User: The target is a BrnT family toxin: MFEWDEEKNRSNIRKHGVGFQTAIRIFEGAVLSWVDERAAYGETRYHSIGQIEGIVFLAVIHTDRAGRTRIISARPANRRERKRYDEEIRKRTEP

The starting nanobody, numbered sequentially rather than by an antibody scheme, is: EVQLVESGGGLVQPGGSLRLSCAASGRTSSTVLLGWYRQAPGKGRELVAGIDPPISRTGYADSVKGRFTISRDNAKNTLYLQMNSLRPEDTAVYYCAFSFVSLGNFRPRVYDYWGQGTLVTVSS

Predicted structure:
């Protein structure tokens, strides 16, 4: 279950070319998530890397709000993030 | 480095209840995947219950649904497993496990850290 602030979504589209409705699709497949250590106190934020339609890797910042996933920002993943995704997937799924 | 210590295991009669605790110490603020596993003699390690906060998912093995409840207390860095209506087939060593990353599943290979285990024996 996803939620977001619509004004943040519009701002994110202007800044990064990525809408949150599109970004949440990374959670339909293999997604790598970890704690965003830069997150503000009072809530835990997560950094997630995933793929949309097998073409585009996105980096998504989000938080848990009582079982709902609140989207904070989304942008194209950089090379380091894509490399980490590949490495962690291989390390943790290969028998 | 994270260290995990399980407690709460013991001998209990069928139909009884136990609450397992897993106290985490060290770098605990970065943990994102949490789980309870068990291993009965001669069997592989199997999922009992898991929490995947980044994707807002809680999962249970079919054999424990409705009887076991996983929960956590972030302030105490402690993971719990409430086990009710215990059966002899629940007899196993129970392990907690933590990871700094989530891959959207509860496979044992995803977890970075494992506790030493706590024995639960369900017998009359």
């Amino acid at each position: 279950m996803f939620e977001w602030d619509e004004e943040k979504n519009r701002s994110n589209i202007r800044k990064h070319g990525v809408g949150f409705q599109t970004a949440i699709r990374i959670f339909e497949g293999a997604v790598l998530s970890w704690v965003d250590e830069r997150a503000a106190y009072g809530e835990t934020r997560y950094h997630s890397i995933g793929q949309i339609e097998g073409i585009v890797f996105l980096a998504v910042i989000h938080t848990d709000r009582a079982g709902r996933t609140r989207i904070i920002s989304a942008r194209p993943a950089n090379r380091r993030e894509r490399k980490r995704y590949d490495e962690e997937i291989r390390k943790r799924t290969e028998p | 480095e994270v260290q995990l210590v399980e407690s709460g295991g013991g001998l209990v009669q069928p139909g009884g209840s136990l609450r397992l605790s897993c106290a985490a110490s060290g770098r605990t603020s970065s943990t994102v995947l949490l789980g309870w596993y068990r291993q009965a003699p001669g069997k592989g390690r199997e999922l009992v219950a898991g929490i995947d906060p980044p994707i807002s998912r809680t999962g249970y093995a079919d054999s424990v649904k409705g009887r076991f409840t996983i929960s956590r207390d972030n302030a105490k860095n402690t993971l719990y497993l409430q086990m009710n209506s215990l059966r002899p087939e629940d007899t196993a060593v129970y392990y907690c496990a933590f990871s700094f990353v989530s891959l959207g599943n509860f496979r044992p290979r995803v977890y970075d850290y494992w506790g030493q285990g706590t024995l639960v024996t369900v017998s009359s």

How does it sit?

Advisor: The structures are models, so every effect on binding is a prediction too. The binder's Val32 in CDR1 rests on target Trp34, Val35 and Tyr46. In CDR2, Pro54 meets target Ser33 and Tyr46, while Ile55 touches target Phe27. CDR3 pairs its backbone with the strand at target Ser33 and gathers around the helical Arg92, which forms a salt bridge with binder Asp112.

User: What happens with Val32 to Trp in CDR1?

Advisor: The variant is predicted to bind far more weakly. Valine fits against target Trp34, Val35 and Tyr46, whereas tryptophan yields no reliable binding pose. The indole is probably too bulky.

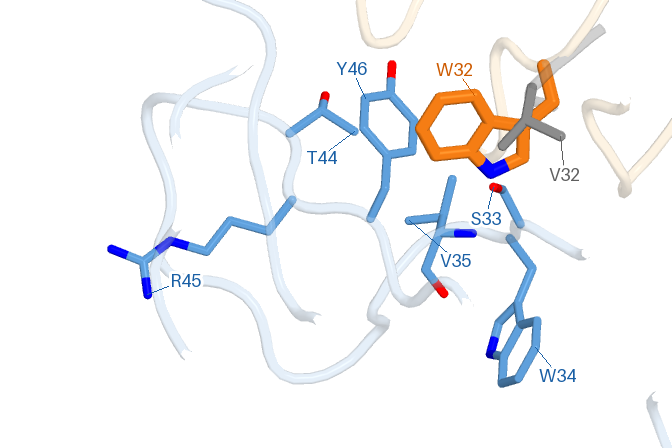
Val32 to Trp overlaid on the earlier pose near target Trp34, Val35 and Tyr46, with the old side chain gray, the new orange and the target blue. Only one of the repeated predictions is pictured each time, with dashes for its possible hydrogen bonds; the text counts only contacts that most of the models share.

User: And Ile55 to Val in CDR2?

Advisor: Predicted binding is essentially unchanged. Both side chains lie against target Phe27, so the shorter one seems sufficient. The starting design remains the incumbent, the best so far, which is replaced only after a gain.

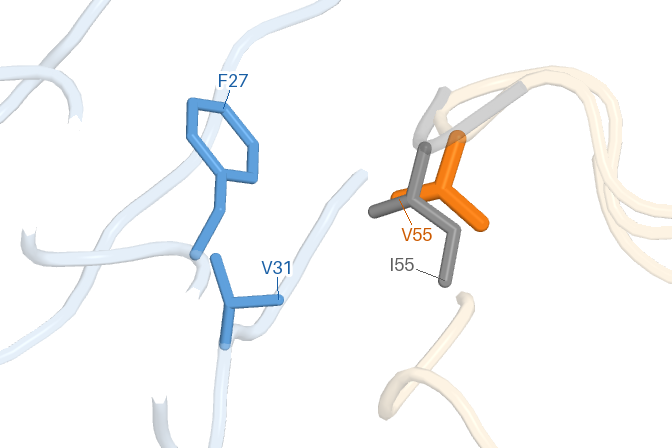
Ile55 to Val beside target Phe27 and Val31.

User: What about Ser102 to Ala in CDR3?

Advisor: There is no real predicted difference. The hydrogen bond to target Ser33 joins backbone to backbone, so it needs no hydroxyl. Binder Ser56 loses its bond to target Thr69 without evident cost.

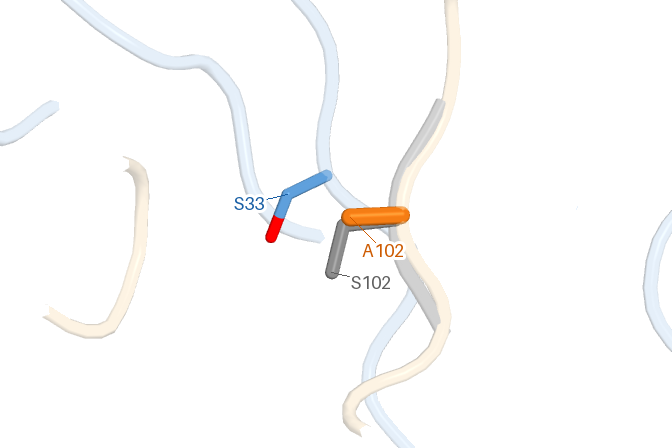
Ser102 to Ala beside target Ser33.

User: How does Pro54 to Ala in CDR2 fare?

Advisor: It is predicted to bind about as well. Alanine keeps proline's contact with target Tyr46 and trades packing on Ser33 for a backbone hydrogen bond to His62. Binder Val32 slips off target Trp34, and the shifts may cancel.

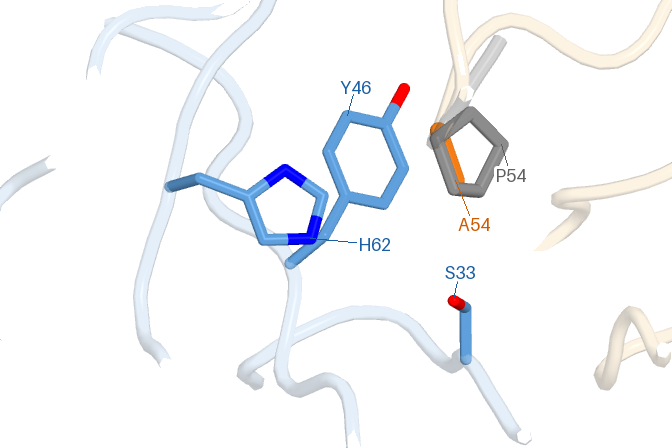
Pro54 to Ala among target Ser33, Tyr46 and His62.

User: And Leu103 to Tyr in CDR3?

Advisor: That is a predicted loss. Leucine nestles among target Leu32, Ile89 and Arg92; tyrosine exchanges Ile89 for Glu88, and binder Val101 leaves target Arg92. A large ring with a polar tip may suit this hydrophobic patch poorly.

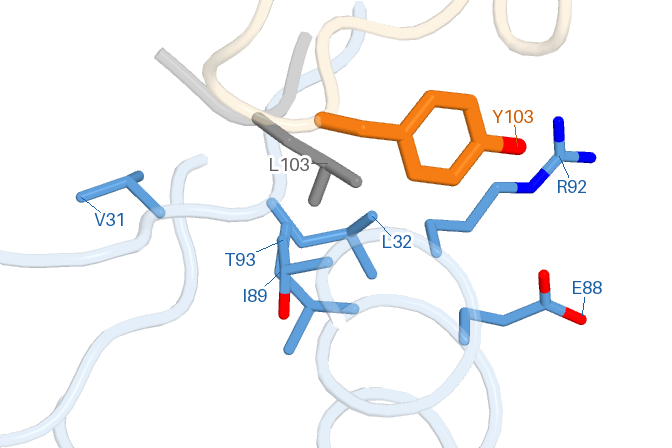
Leu103 to Tyr near target Leu32, Glu88, Ile89 and Arg92.

User: What about Leu103 to Val?

Advisor: Predicted binding holds steady. Valine gives up target Leu32 but keeps Ile89 and Arg92. Binder Val101 again leaves target Arg92, suggesting that tyrosine's drawback lies more in its bulk or in missing Ile89.

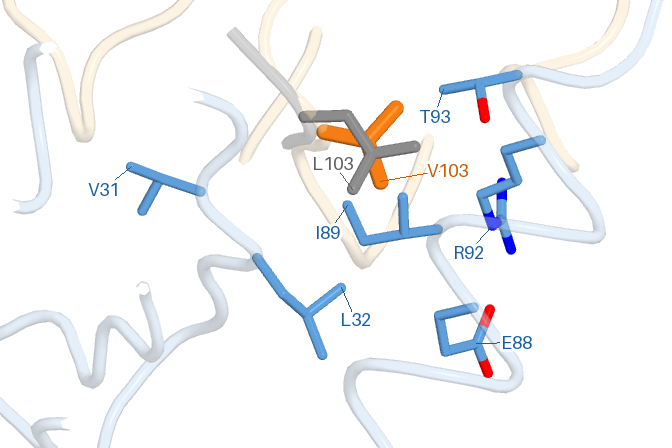
Leu103 to Val near target Leu32, Ile89 and Arg92.

User: What does Val110 to Ala in CDR3 do?

Advisor: This variant is predicted to bind more tightly and becomes the incumbent. Either residue bonds to target Arg92 through its backbone. Elsewhere, binder Ser30 gains contact with target Val35, and binder Ser56 loses its bond to target Thr69. These contacts do not clearly explain the gain.

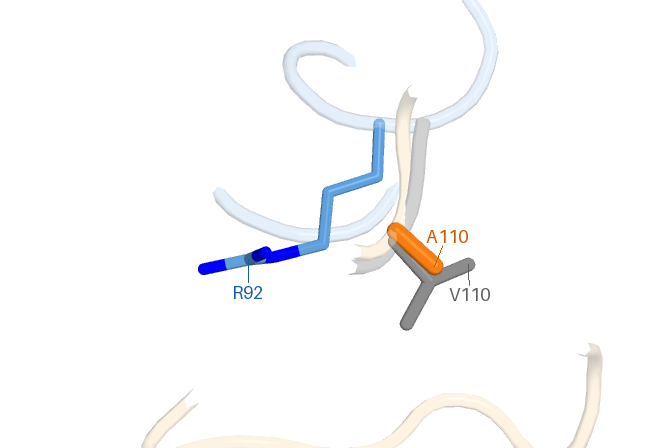
Val110 to Ala beside target Arg92.

User: What if CDR3 takes Ser99 to Tyr, Phe100 to Met, Arg109 to Lys and Asp112 to Val together?

Advisor: The predicted loss is large, and no dependable pose emerges. In the incumbent, Ser99 hydrogen-bonds to target Arg92, Asp112 pairs with its charge, and Arg109 bonds to the backbone of target Glu94 and Pro95. Phe100 only grazes the target. Disrupting that polar network is a plausible cause, but no single change can be blamed.

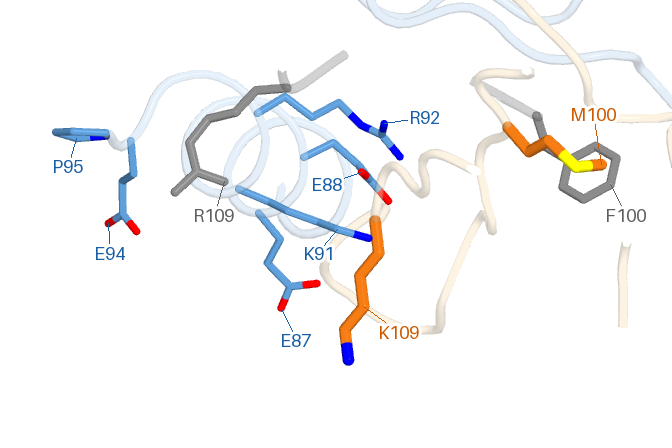
Arg109 to Lys and Phe100 to Met overlaid on the earlier pose, with target Lys91, Arg92, Glu94 and Pro95.

User: And Pro53 to Leu in CDR2?

Advisor: It brings a large predicted gain, making this the incumbent. Yet leucine only brushes target Tyr46, where proline sits against it, and binder Ser30 and Val32 both leave target Val35. The contacts offer no explanation; removing a rigid proline may let the loop settle better.

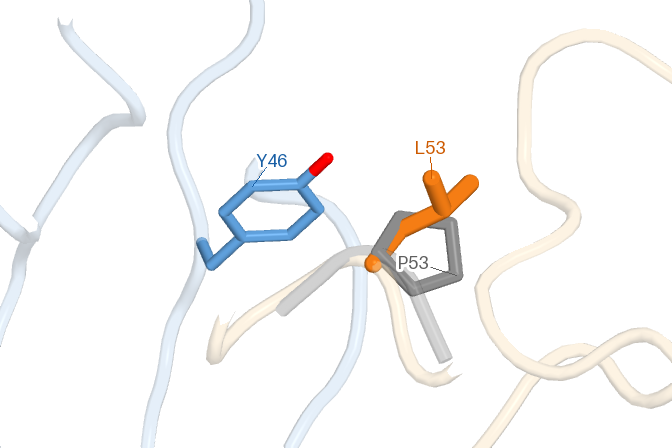
Pro53 to Leu beside target Tyr46.

User: What about Thr58 to Ile in CDR2?

Advisor: The prediction hardly moves. Neither residue makes lasting contact with the target, which probably explains the indifference.

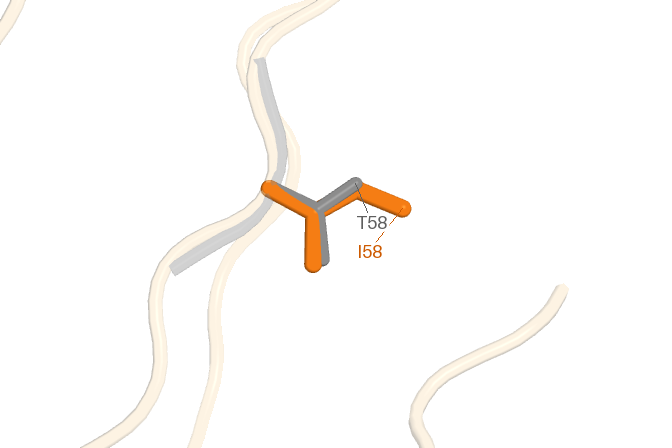
Thr58 to Ile, with no target residue near enough to draw.

User: How about Ser30 to Gly and Thr31 to Ile in CDR1, with Phe100 to Lys and Leu103 to Val in CDR3?

Advisor: Together they give a predicted gain, and all four enter the incumbent. Val103 keeps leucine's contacts with target Leu32, Ile89 and Arg92 and adds Glu88, while binder Asn105 gains a bond to the target Arg92 backbone. Binder positions 31 and 100 remain peripheral. Target Glu37 loses its hydrogen bond with binder Ser30 and its salt bridge with binder Arg27, so these appear dispensable. Val103 alone was neutral in an earlier background, and the credit stays with the group.

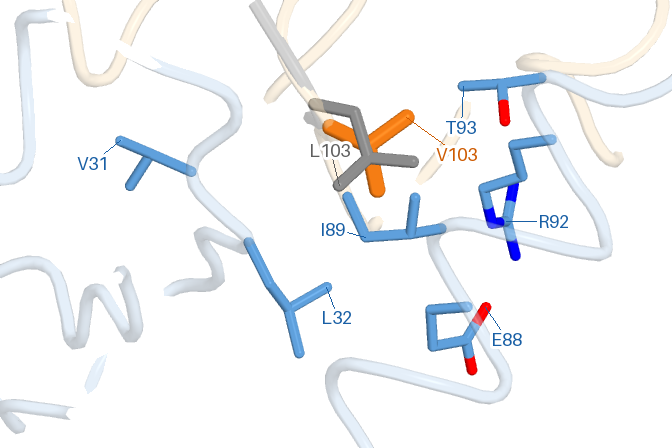
Leu103 to Val among target Leu32, Glu88, Ile89 and Arg92.

User: What does Pro54 to Leu do?

Advisor: Binding is predicted to be much weaker. Leucine still touches target Ser33 and Tyr46, but binder Val32 loses target Trp34 and Tyr46, and binder Ile55 loses target Phe27. The larger side chain seems to push these residues off the surface.

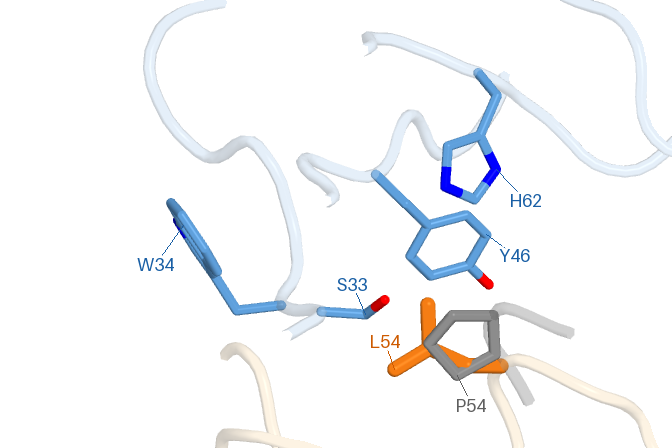
Pro54 to Leu near target Ser33, Trp34, Tyr46 and His62.

User: And Pro54 to Tyr?

Advisor: This too is a large predicted loss. Tyrosine adds contacts with target Phe27 and His62 and a hydrogen bond to Ser33. However, binder Val32, Ile55 and Val103 lose target Trp34, Phe27 and Glu88, respectively. With alanine tolerated earlier, position 54 appears to have room only for something small.

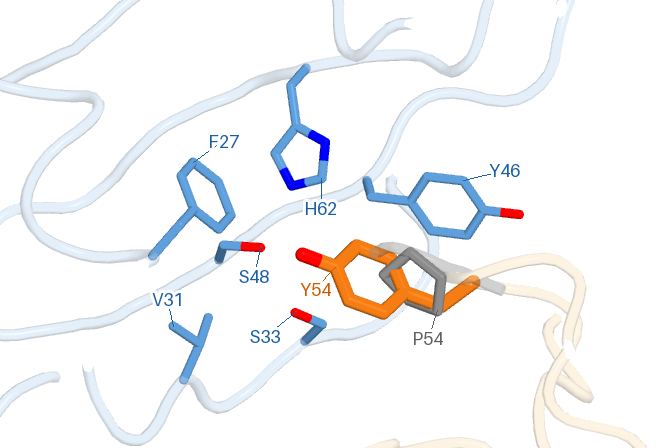
Pro54 to Tyr among target Phe27, Ser33, Tyr46 and His62.

User: What about Ser29 to Asp and Val32 to Ile in CDR1, plus Ser102 to Asn and Arg107 to Lys in CDR3?

Advisor: The combination is predicted to bind far more weakly. Asp29 brings a negative charge near target Glu37, and Lys107 lacks arginine's bond to the target Thr93 backbone. Asn102 keeps the backbone pairing. Ile32 adds contact with target Ser33, while binder Pro54 and Ile55 lose target Ser33 and Phe27. Repulsion, crowding and the missing bond could all contribute.

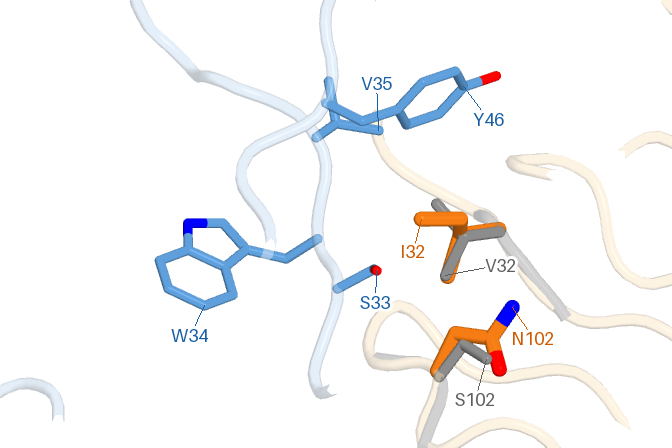
Val32 to Ile and Ser102 to Asn near target Ser33, Trp34 and Tyr46.

User: And Val101 to Thr in CDR3?

Advisor: The predicted effect is negligible. Threonine, shaped much like valine, stays against target Arg92 and also reaches Glu88. These charged surroundings seem to tolerate a hydroxyl.

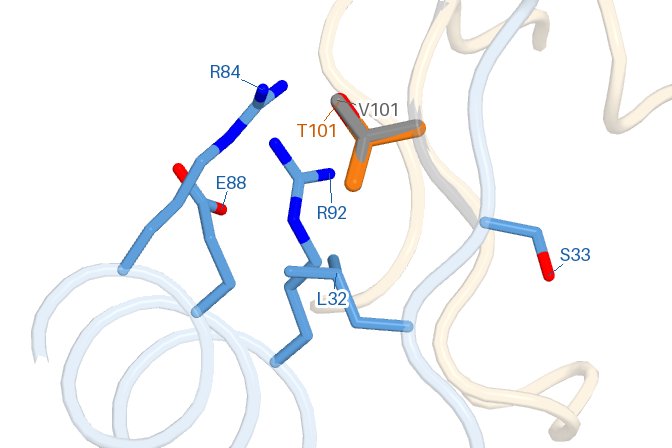
Val101 to Thr near target Glu88 and Arg92.

User: What happens with Gly30 to Ile in CDR1, Ser56 to Pro in CDR2, and Ser99 to Gly and Ser102 to Glu in CDR3?

Advisor: A large predicted loss follows. Pro56 and Gly99 lack the hydroxyls that bond to target Asp64 and Arg92. Ile30 meets target Glu37 and Glu102 keeps the backbone pairing, but binder Ile55 leaves target Phe27, and binder Val103 leaves target Leu32 and Glu88. The individual effects cannot be separated.

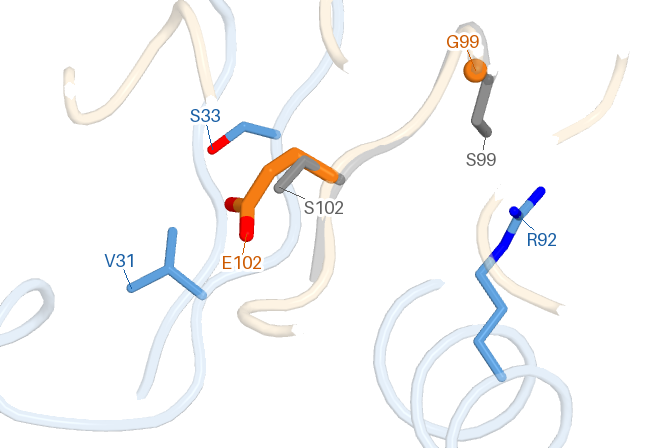
Ser102 to Glu and Ser99 to Gly with target Val31, Ser33 and Arg92.

User: And Ser102 to Met on its own?

Advisor: It is predicted to bind much more weakly. Methionine keeps the backbone bond to target Ser33 and adds packing there, but binder Val103 loses target Leu32 and Glu88, and binder Asn105 loses its bond to target Arg92. A long side chain probably displaces CDR3, which fits alanine's neutrality and the losses in variants containing Asn102 or Glu102.

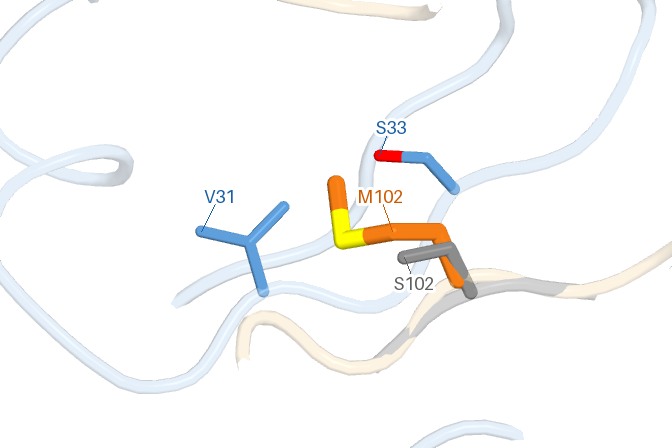
Ser102 to Met beside target Val31 and Ser33.

User: Which design is best overall?

Advisor: The incumbent carrying Ser30 to Gly, Thr31 to Ile, Pro53 to Leu, Phe100 to Lys, Leu103 to Val and Val110 to Ala has a confidently modelled interface and is predicted to bind far more tightly than the start: EVQLVESGGGLVQPGGSLRLSCAASGRTSGIVLLGWYRQAPGKGRELVAGIDLPISRTGYADSVKGRFTISRDNAKNTLYLQMNSLRPEDTAVYYCAFSKVSVGNFRPRAYDYWGQGTLVTVSS

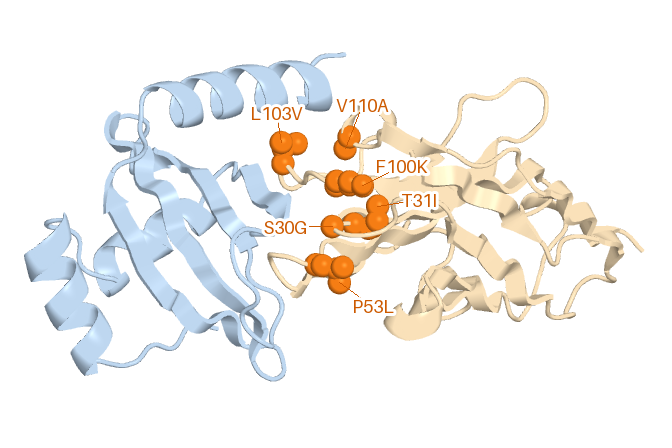
The final complex, with the target pale blue, the binder pale orange and the changed side chains as orange spheres.

User: What does this target want from a binder?

Advisor: The predictions favor compact side chains along the target's strands: binder Val32 against target Trp34 and Tyr46, proline or alanine at binder position 54, and serine or alanine at 102, whose backbone pairs with target Ser33. They favor aliphatic residues at binder 55 and 103, facing target Phe27 and Ile89, respectively, along with Leu53 and Ala110, whose benefits are less easily explained.

They also favor keeping the polar contacts, though these are altered only in combination: binder Ser99 and Asp112 with target Arg92, binder Arg107 and Arg109 with the target backbone just beyond it, and binder Ser56 with target Asp64. A negative charge near target Glu37 is suspect. Above all, they disfavor bulk at binder positions 32, 54, 102 and 103, where a larger side chain can add contacts of its own while costing others theirs.